Designing an antibody against a MarR family regulator

The surface this antibody covers stretches across several helices and onto neighbouring strands and loops, mixing acidic side chains with aromatic and other nonpolar patches. It belongs to a MarR family winged helix-turn-helix transcriptional regulator from Bacillales. Every structure here comes from a model, and every effect on binding is a prediction from scoring those structures, with nothing measured.

The target sequence: MNEEPFFQQFITFTASVYQLKHALTNDLRPNDLTPIQYSILEYVSINQPVILSEISDCLQISLPNTSRELKKLTKKNLIMKFTDEKNRRKQFISLSDEGKG

The starting heavy and light variable domains: VH: DVQLQESGPSLVKPSQTLSLTCSVTGDPRLIEELSWIRKFPGNRLEYMGYVNKYGLTRYNPSLKSRISITRDTSKNQYYLDLNSVTTEDTATYYCANTKRGYWGQGTLVTVSA VL: DIVLTQSPATLSVTPGNSVSLSCRASQSIDAGLHWYQQKSHESPRLLIKAVIFRMSGIPSRFSGSGSGTDFTLSINSVETEDFGMYFCQQIYSSNKTFGGGTKLEIK

Computed backbone of the complex, before any changes:
Amino acid sequence: MNEEPFFQQFITFTASVYQLKHALTNDLRPNDLTPIQYSILEYVSINQPVILSEISDCLQISLPNTSRELKKLTKKNLIMKFTDEKNRRKQFISLSDEGKG
Amino acid sequence: DVQLQESGPSLVKPSQTLSLTCSVTGDPRLIEELSWIRKFPGNRLEYMGYVNKYGLTRYNPSLKSRISITRDTSKNQYYLDLNSVTTEDTATYYCANTKRGYWGQGTLVTVSA
Amino acid sequence: DIVLTQSPATLSVTPGNSVSLSCRASQSIDAGLHWYQQKSHESPRLLIKAVIFRMSGIPSRFSGSGSGTDFTLSINSVETEDFGMYFCQQIYSSNKTFGGGTKLEIK
């Protein structure tokens, strides 16, 4: 569909934004975060509570890959999933207490 | 802690390009994506598309051949271009972040000869 | 595209009574539904995000429910300031469509 230059520009842009944020904010996030994981945390910090699909849409990651990255962030105790008490099928994502630090 | 304001012409002739600017004041980090929405006479809202903080755009398929949404991060401004307008494009145009509920005041654009 | 169908198109109510506004999606949108209010000459105001999360400053008489395809905005004891248009919006997909709206008016 699109030429390879667009995909490379998107990757370069994302990496540049990640590097600039790290330099400017003296980022306190754990050092082992990937750029995608950092972007997920930033999206959640701004918009929580959120659903999986809006993260997937924002970062242009498939729903399965987004779910996989969220599982990794949950294992790192940086995000948590919770449900509405009236409808346990609905899952929402927010930062954990540690992820807010 | 973010304010949005639309600006641009209020009258556009058919077949021309409608161009609007959205100026953002306040913390730009709170605008992870900027959307354009229009409200037709009769109170119908139409989502037009967005540009996100990574520069990615997504457009309403019904407008895809005519619409362009761009941004200038140095000016903290976003732009809407809608080509080849007709009188059916007469509407109030909003820039917004609909996920957080930030909206400009809207600007009425009339398309007429 | 995900179509949101709001009903009824117009709802006439005497202040003090309670009402429910319906929004139905053409496919499952999980909990990706926002409720907006728009009064004459104003910009839309986000009332409830993600079906159930009332925004700061929104009175507790507003509440949301539902999931999947069927969603409801409830207003307990409608006040005169509540009259106006109500829209649902889905944010599940990239083309974040709105419903056709429900006009809430005084009976």
């Amino acid at each position: 569909m699109n030429e390879e230059p667009f995909f490379q520009q998107f990757i370069t842009f994302t990496a540049s934004v990640y590097q600039l944020k790290h330099a400017l904010t003296n980022d306190l996030r754990p050092n082992d975060l990937t750029p995608i994981q950092y972007s997920i945390l930033e999206y959640v910090s701004i918009n929580q509570p959120v659903i999986l699909s809006e993260i997937s849409d924002c970062l242009q990651i498939s729903l399965p890959n987004t779910s996989r990255e969220l599982k990794k962030l949950t294992k790192k105790n940086l995000i948590m999933k919770f449900t509405d008490e009236k409808n346990r099928r609905k899952q929402f994502i927010s930062l954990s207490d540690e992820g807010k630090g | 802690d973010v304010q949005l304001q639309e600006s641009g012409p209020s009258l556009v002739k058919p077949s021309q390009t409608l161009s609007l600017t959205c100026s953002v004041t306040g913390d730009p980090r709170l605008i992870e994506e900027l959307s354009w929405i229009r409200k037709f006479p009769g109170n119908r809202l139409e989502y037009m598309g967005y540009v996100n903080k990574y520069g990615l755009t997504r457009y309403n398929p019904s407008l895809k051949s005519r619409i362009s949404i761009t941004r200038d991060t140095s000016k903290n401004q976003y732009y809407l271009d809608l080509n080849s307008v007709t009188t059916e494009d007469t509407a109030t145009y909003y820039c917004a972040n609909t996920k957080r509920g930030y909206w400009g005041q809207g600007t009425l654009v009339t398309v007429s000869a | 595209d995900i179509v949101l169908t709001q009903s009824p198109a117009t709802l006439s109510v005497t202040p003090g009574n309670s009402v429910s506004l319906s929004c139905r999606a053409s496919q499952s949108i999980d909990a990706g539904l926002h409720w907006y209010q728009q009064k004459s000459h104003e910009s839309p105001r986000l009332l409830i995000k993600a079906v159930i999360f009332r925004m700061s400053g929104i009175p507790s008489r507003f509440s949301g429910s539902g999931s999947g395809t069927d969603f409801t905005l409830s207003i307990n004891s409608v006040e005169t300031e509540d009259f106006g248009m109500y829209f649902c919006q889905q944010i599940y997909s990239s083309n974040k469509t709105f419903g056709g709206g429900t006009k809430l008016e005084i009976k």

Numbering runs sequentially along each chain. The heavy chain mostly meets the helices, while the light chain reaches the strands. Each design is built on the current lead and compared with it, beginning with the starting antibody.

1. Heavy E33V replaces a CDR-H1 glutamate that sits near another negative charge, target D57. The design ranks far lower. It has no reliable pose, so the contacts cannot tell us why removing an apparent repulsion fares poorly here.

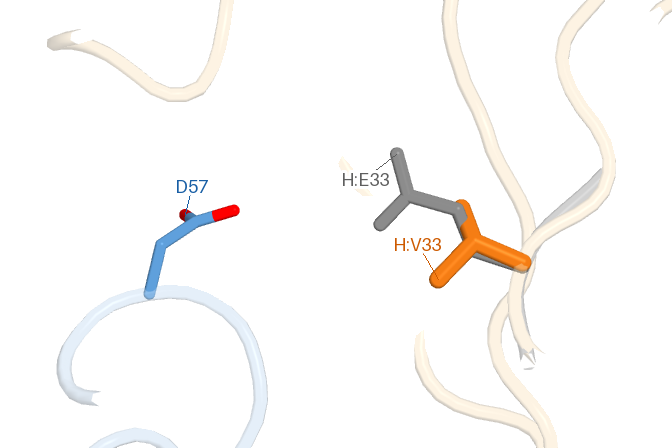
Heavy E33V overlaid on the starting pose near target D57, with the old side chain gray, the new one orange and the target blue. Here and below, any dashes link polar atoms that lie close in one sampled model; the text counts only contacts that most of the models share.

2. Heavy E33V/K99H pairs that valine with a mutation in CDR-H3, where the lysine hydrogen bonds to target Y43. This also ranks far below the start. The model cannot place the antibody with confidence, and since valine alone has the same effect, we learn little about histidine.

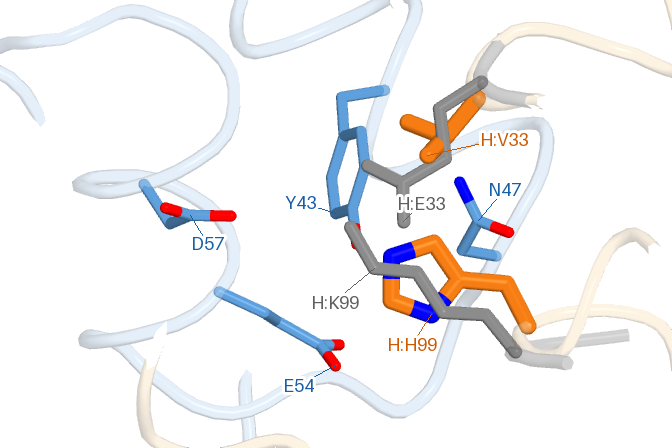
Heavy E33V/K99H overlaid on the starting pose, with target Y43, N47, E54 and D57.

3. Next come heavy Y54F/R58K and light V51A. In CDR-H2, the tyrosine rests against target T14 and L59 and hydrogen bonds to S39, while the arginine bonds to target Q60. The light valine only grazes target K90. The ranking is essentially unchanged, and the start remains the current lead. Phenylalanine keeps the L59 contact, lysine just brushes Q60, and alanine makes no lasting contact. Both lost hydrogen bonds seem dispensable in this combination.

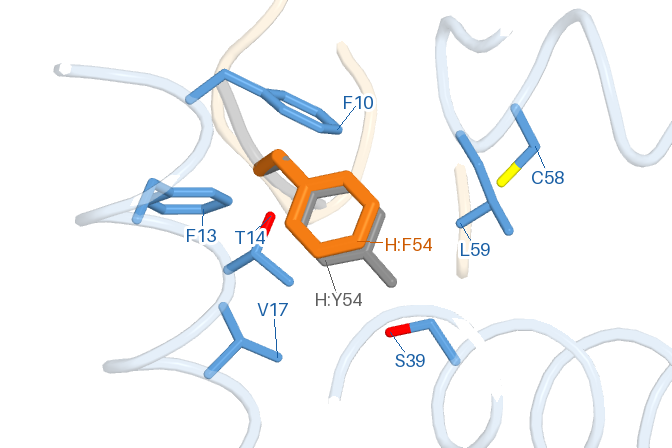
Heavy Y54F among target residues including T14, S39 and L59.

4. Heavy E32R reverses the charge of a CDR-H1 residue that lies against target Y43 and hydrogen bonds to N47. The design ranks far higher and becomes the current lead. Arginine forms a salt bridge with target E42 and lies along E42, Y43 and I46. Nearby, heavy E33 now touches target C58 and heavy Y50 adds a bond to the backbone of target D57, while light S94 loses its bond to D57. The likely benefit is a side chain that covers more of the helix and no longer brings negative charge toward E42.

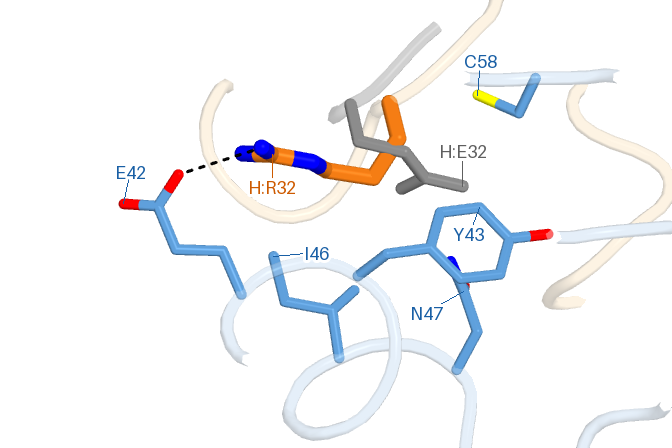
Heavy E32R with target E42, Y43, I46, N47 and C58.

5. Light S93K puts a long, positive side chain in CDR-L3, where serine makes only glancing contact with target D57. It ranks far lower, and no dependable pose emerges. The contacts offer no explanation, but a nearby acid is evidently not reason enough to add a lysine.

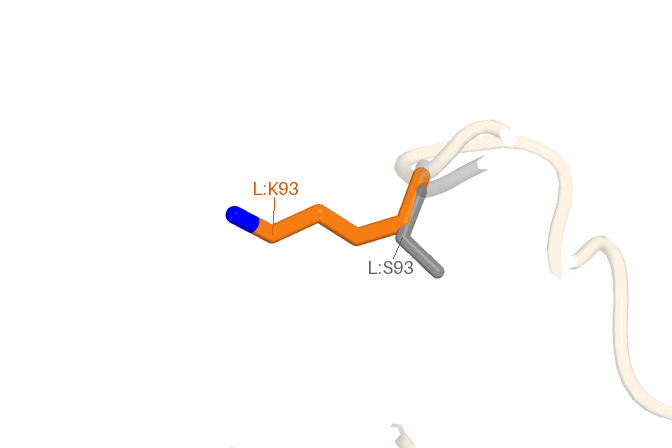
Light S93K, with no target residue close enough to be drawn.

6. Light F53T swaps out a CDR-L2 ring that nestles against target P49, F82 and F92. The result ranks far below the current lead, with its placement uncertain. A small, polar threonine probably cannot cover this proline and pair of aromatic rings as phenylalanine does.

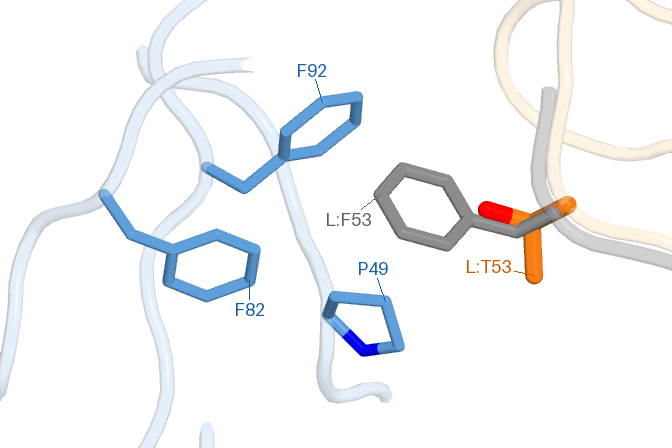
Light F53T with target P49, F82 and F92.

7. Heavy R29Y/L56I changes an arginine that skims target I46 and a leucine that, in the current lead, touches target F7, F10 and Q60. This pair ranks lower. Tyrosine gains a hydrogen bond to target E42 and contact with E42 and I46, but isoleucine keeps only Q60. Backbone hydrogen bonds between heavy T57 and target Q60, and between heavy Y50 and target D57, also disappear. The losses around CDR-H2 may outweigh the gains, though neither mutation is tested alone.

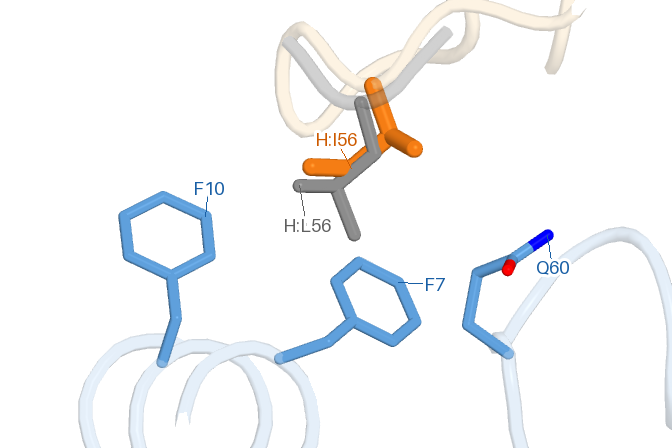
Heavy L56I with target F7, F10 and Q60.

8. Heavy R29N/Y54D comes with light S28R. The old arginine and serine only brush target I46 and K90, respectively, while the tyrosine touches target I11, T14 and L59 and bonds to S39. The combination ranks far lower. The pose shifts, asparagine still only skims I46, aspartate finds no stable partner, and the new light arginine lands near the similarly charged target R89. Both the missing ring and the repulsion are plausible causes.

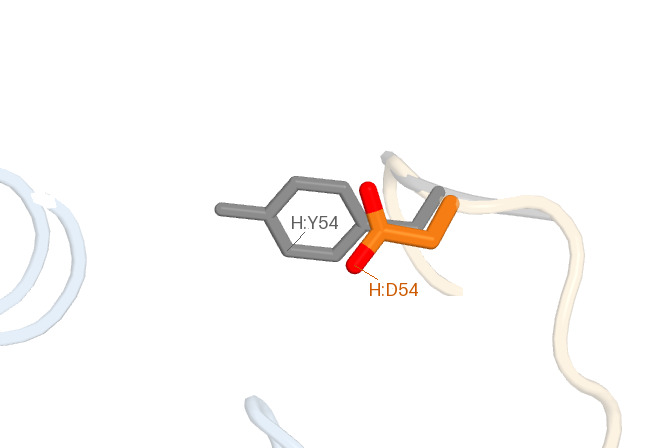
Heavy Y54D with the earlier binder overlaid on the new pose, and no target residue close enough to be drawn.

9. Heavy L30F and light D30Y introduce a ring into each chain's first CDR. The leucine hardly reaches target I46, whereas the aspartate forms a salt bridge with target K90. Together they rank far lower, without a trustworthy pose. Losing the charge pair could be responsible, but the phenylalanine may contribute too.

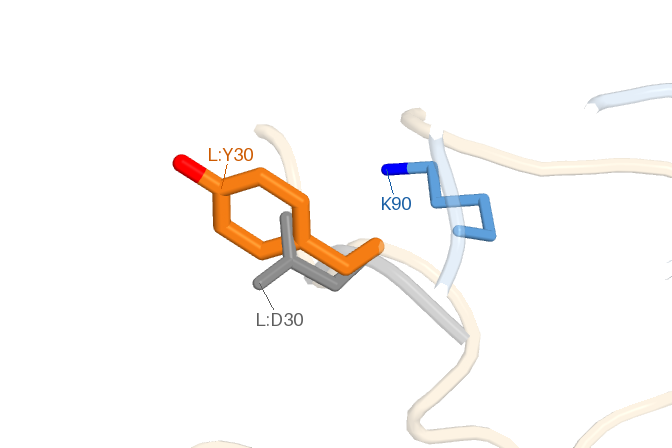
Light D30Y overlaid on the current lead's pose, beside target K90.

10. Light Y92F removes just the hydroxyl from a CDR-L3 tyrosine that leans on target S53. Small as the mutation is, the design ranks far lower. Phenylalanine still touches S53 and bonds to it through the backbone, so local contacts do not explain the drop. Farther away, heavy E33 leaves target C58, heavy Y50 loses the D57 backbone, and heavy Y54 loses its bond to target S39, hinting at a change in how the whole antibody sits.

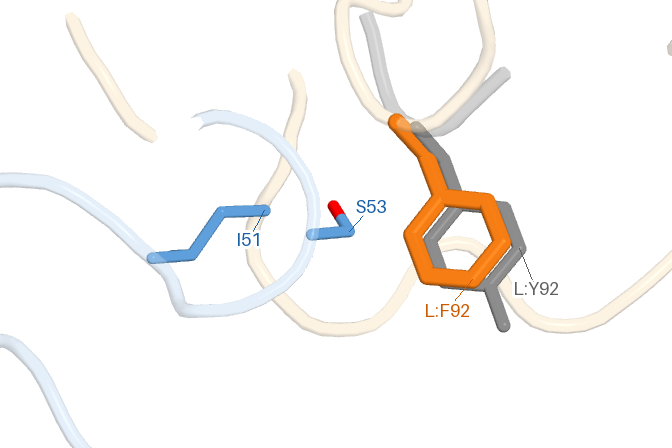
Light Y92F with target I51 and S53.

11. Light S28D/A31E/F53M alters a serine on the fringe of target K90, an alanine against target F92, and the ring that meets target P49, F82 and F92. This design falls far down the ranking and has no well-defined pose. Acids might seem suited to the nearby basic residues, but glutamate would crowd an aromatic surface, and methionine lacks the flat face of a ring. Their separate effects are unknown.

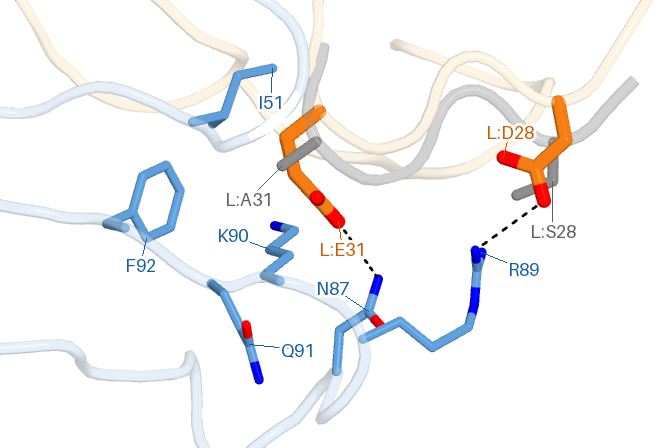
Light S28D/A31E with target residues including R89, K90 and F92.

12. Light D30W, on its own, replaces the aspartate paired with target K90. It ranks far lower, and the model settles on no convincing arrangement. Together with the earlier tyrosine, this suggests that the position prefers a small acid to a large ring, although charge and size cannot be separated.

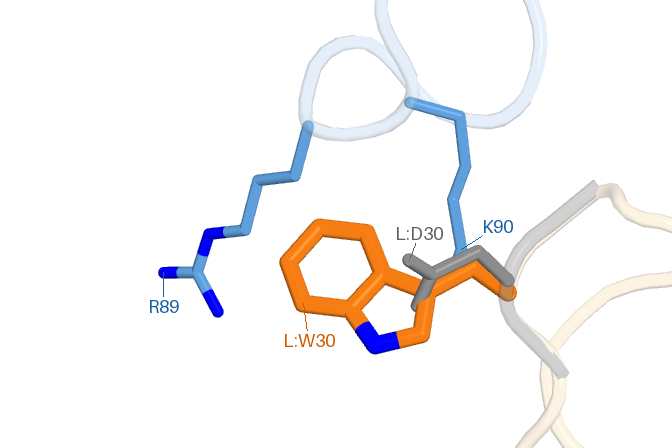
Light D30W overlaid on the current lead's pose, near target R89 and K90.

13. Heavy Y54W/L56V enlarges the ring that contacts target I11, T14, L59 and S39, and shortens the leucine against target F7, F10 and Q60. The pair ranks far below the current lead, with no pose firm enough to interpret. Tryptophan may be too bulky, or valine, which branches close to the backbone like isoleucine, may fit poorly.

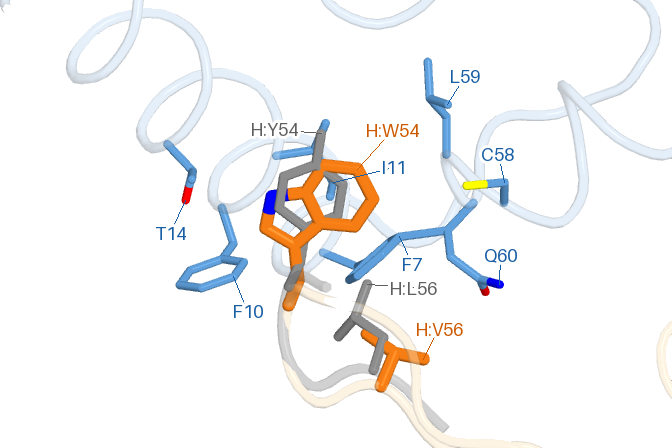
Heavy Y54W/L56V with target residues including F7, F10, T14, L59 and Q60.

14. Heavy R58H replaces a CDR-H2 arginine lying against target Q60. The design ranks lower. Histidine has no consistent contact with the target, and heavy E33 moves away from target C58 and D57. Reach may be what matters, since the longer lysine at least brushed Q60 and was tolerated in design 3.

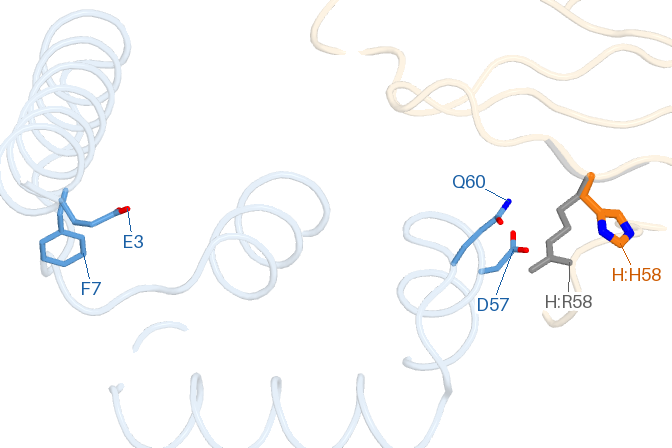
Heavy R58H with target E3, F7, D57 and Q60.

15. Heavy R32F/E33V makes two neighbours nonpolar. The arginine pairs with target E42 and touches Y43 and I46, while the glutamate touches target C58 and sits near D57. This design ranks higher and takes over as the current lead. Phenylalanine lies against target E42, Y43 and L59, and valine keeps the C58 contact without the repulsion. Heavy K99 gives up its bond to target Y43 and rests on N47. Nonpolar packing appears to compensate for the lost salt bridge. Valine fared poorly beside heavy E32 in designs 1 and 2, so its value probably depends on its neighbour.

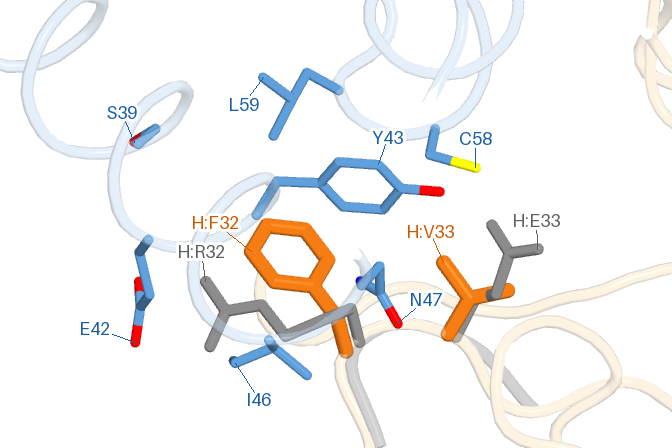
Heavy R32F/E33V with target residues including E42, Y43, C58 and L59.

16. Heavy Y54F/K99P is combined with light S94N. At this point the tyrosine touches and hydrogen bonds to target S39, the lysine rests on target N47, and the serine grazes target D57. The trio ranks higher and is carried forward as the current lead. Each replacement keeps the same neighbour, though phenylalanine cannot make the hydrogen bond. Elsewhere, heavy F32 reaches target C58, heavy R58 forms a salt bridge with target D57, and heavy Y50 trades one of its D57 bonds for one to target Q60. The gain may come from this resettling, but no single mutation can be credited.

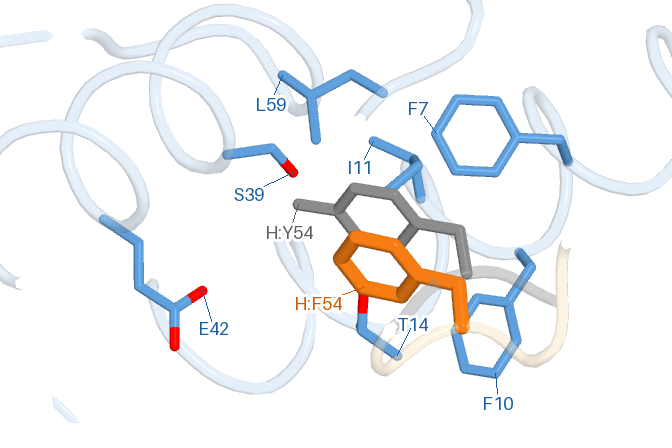
Heavy Y54F with target residues including T14, S39, E42 and L59.

17. Heavy Y50T shrinks a CDR-H2 tyrosine that lies against target D57 and hydrogen bonds to both its backbone and target Q60. It ranks lower, leaving the current lead in place. Threonine makes no persistent contact, most likely because it is too short to reach either partner.

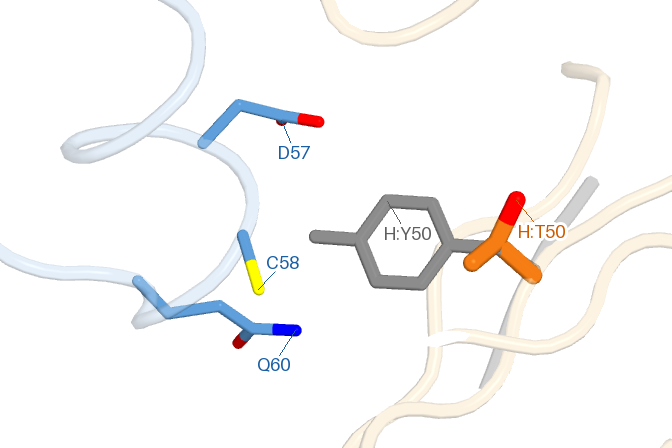
Heavy Y50T with target D57, C58 and Q60.

Design 16 is the best overall. It carries heavy E32F/E33V/Y54F/K99P and light S94N, ranks far higher than the start, and has a confidently predicted interface.

Its sequences: VH: DVQLQESGPSLVKPSQTLSLTCSVTGDPRLIFVLSWIRKFPGNRLEYMGYVNKFGLTRYNPSLKSRISITRDTSKNQYYLDLNSVTTEDTATYYCANTPRGYWGQGTLVTVSA VL: DIVLTQSPATLSVTPGNSVSLSCRASQSIDAGLHWYQQKSHESPRLLIKAVIFRMSGIPSRFSGSGSGTDFTLSINSVETEDFGMYFCQQIYSNNKTFGGGTKLEIK

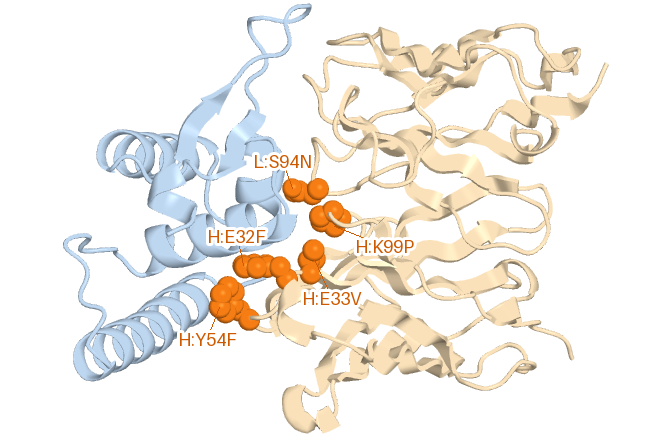
The final complex, with the target pale blue, the binder pale orange and side chains that differ from the start shown as orange spheres.

On the helical side of this target, the predictions favor a large side chain at heavy 32 to cover target E42 and Y43: either arginine, or phenylalanine with valine beside it to reach target C58 and L59. They also favor a tyrosine-sized ring at heavy 54, whose hydroxyl seems optional, and leucine at heavy 56. Around target D57 and Q60, long side chains do best, with tyrosine at heavy 50 and arginine at heavy 58. In the final model, heavy K53 pairs with target E42, and light K96 with target D57.

On the light chain, the predictions favor phenylalanine at 53 against target P49, F82 and F92, a small acid at 30 near target R89 and K90, and tyrosine at 92 beside target S53. They argue against large rings at light 30, lysine at light 93, short side chains at heavy 50 and 58, and valine at heavy 33 while its neighbour is still glutamate.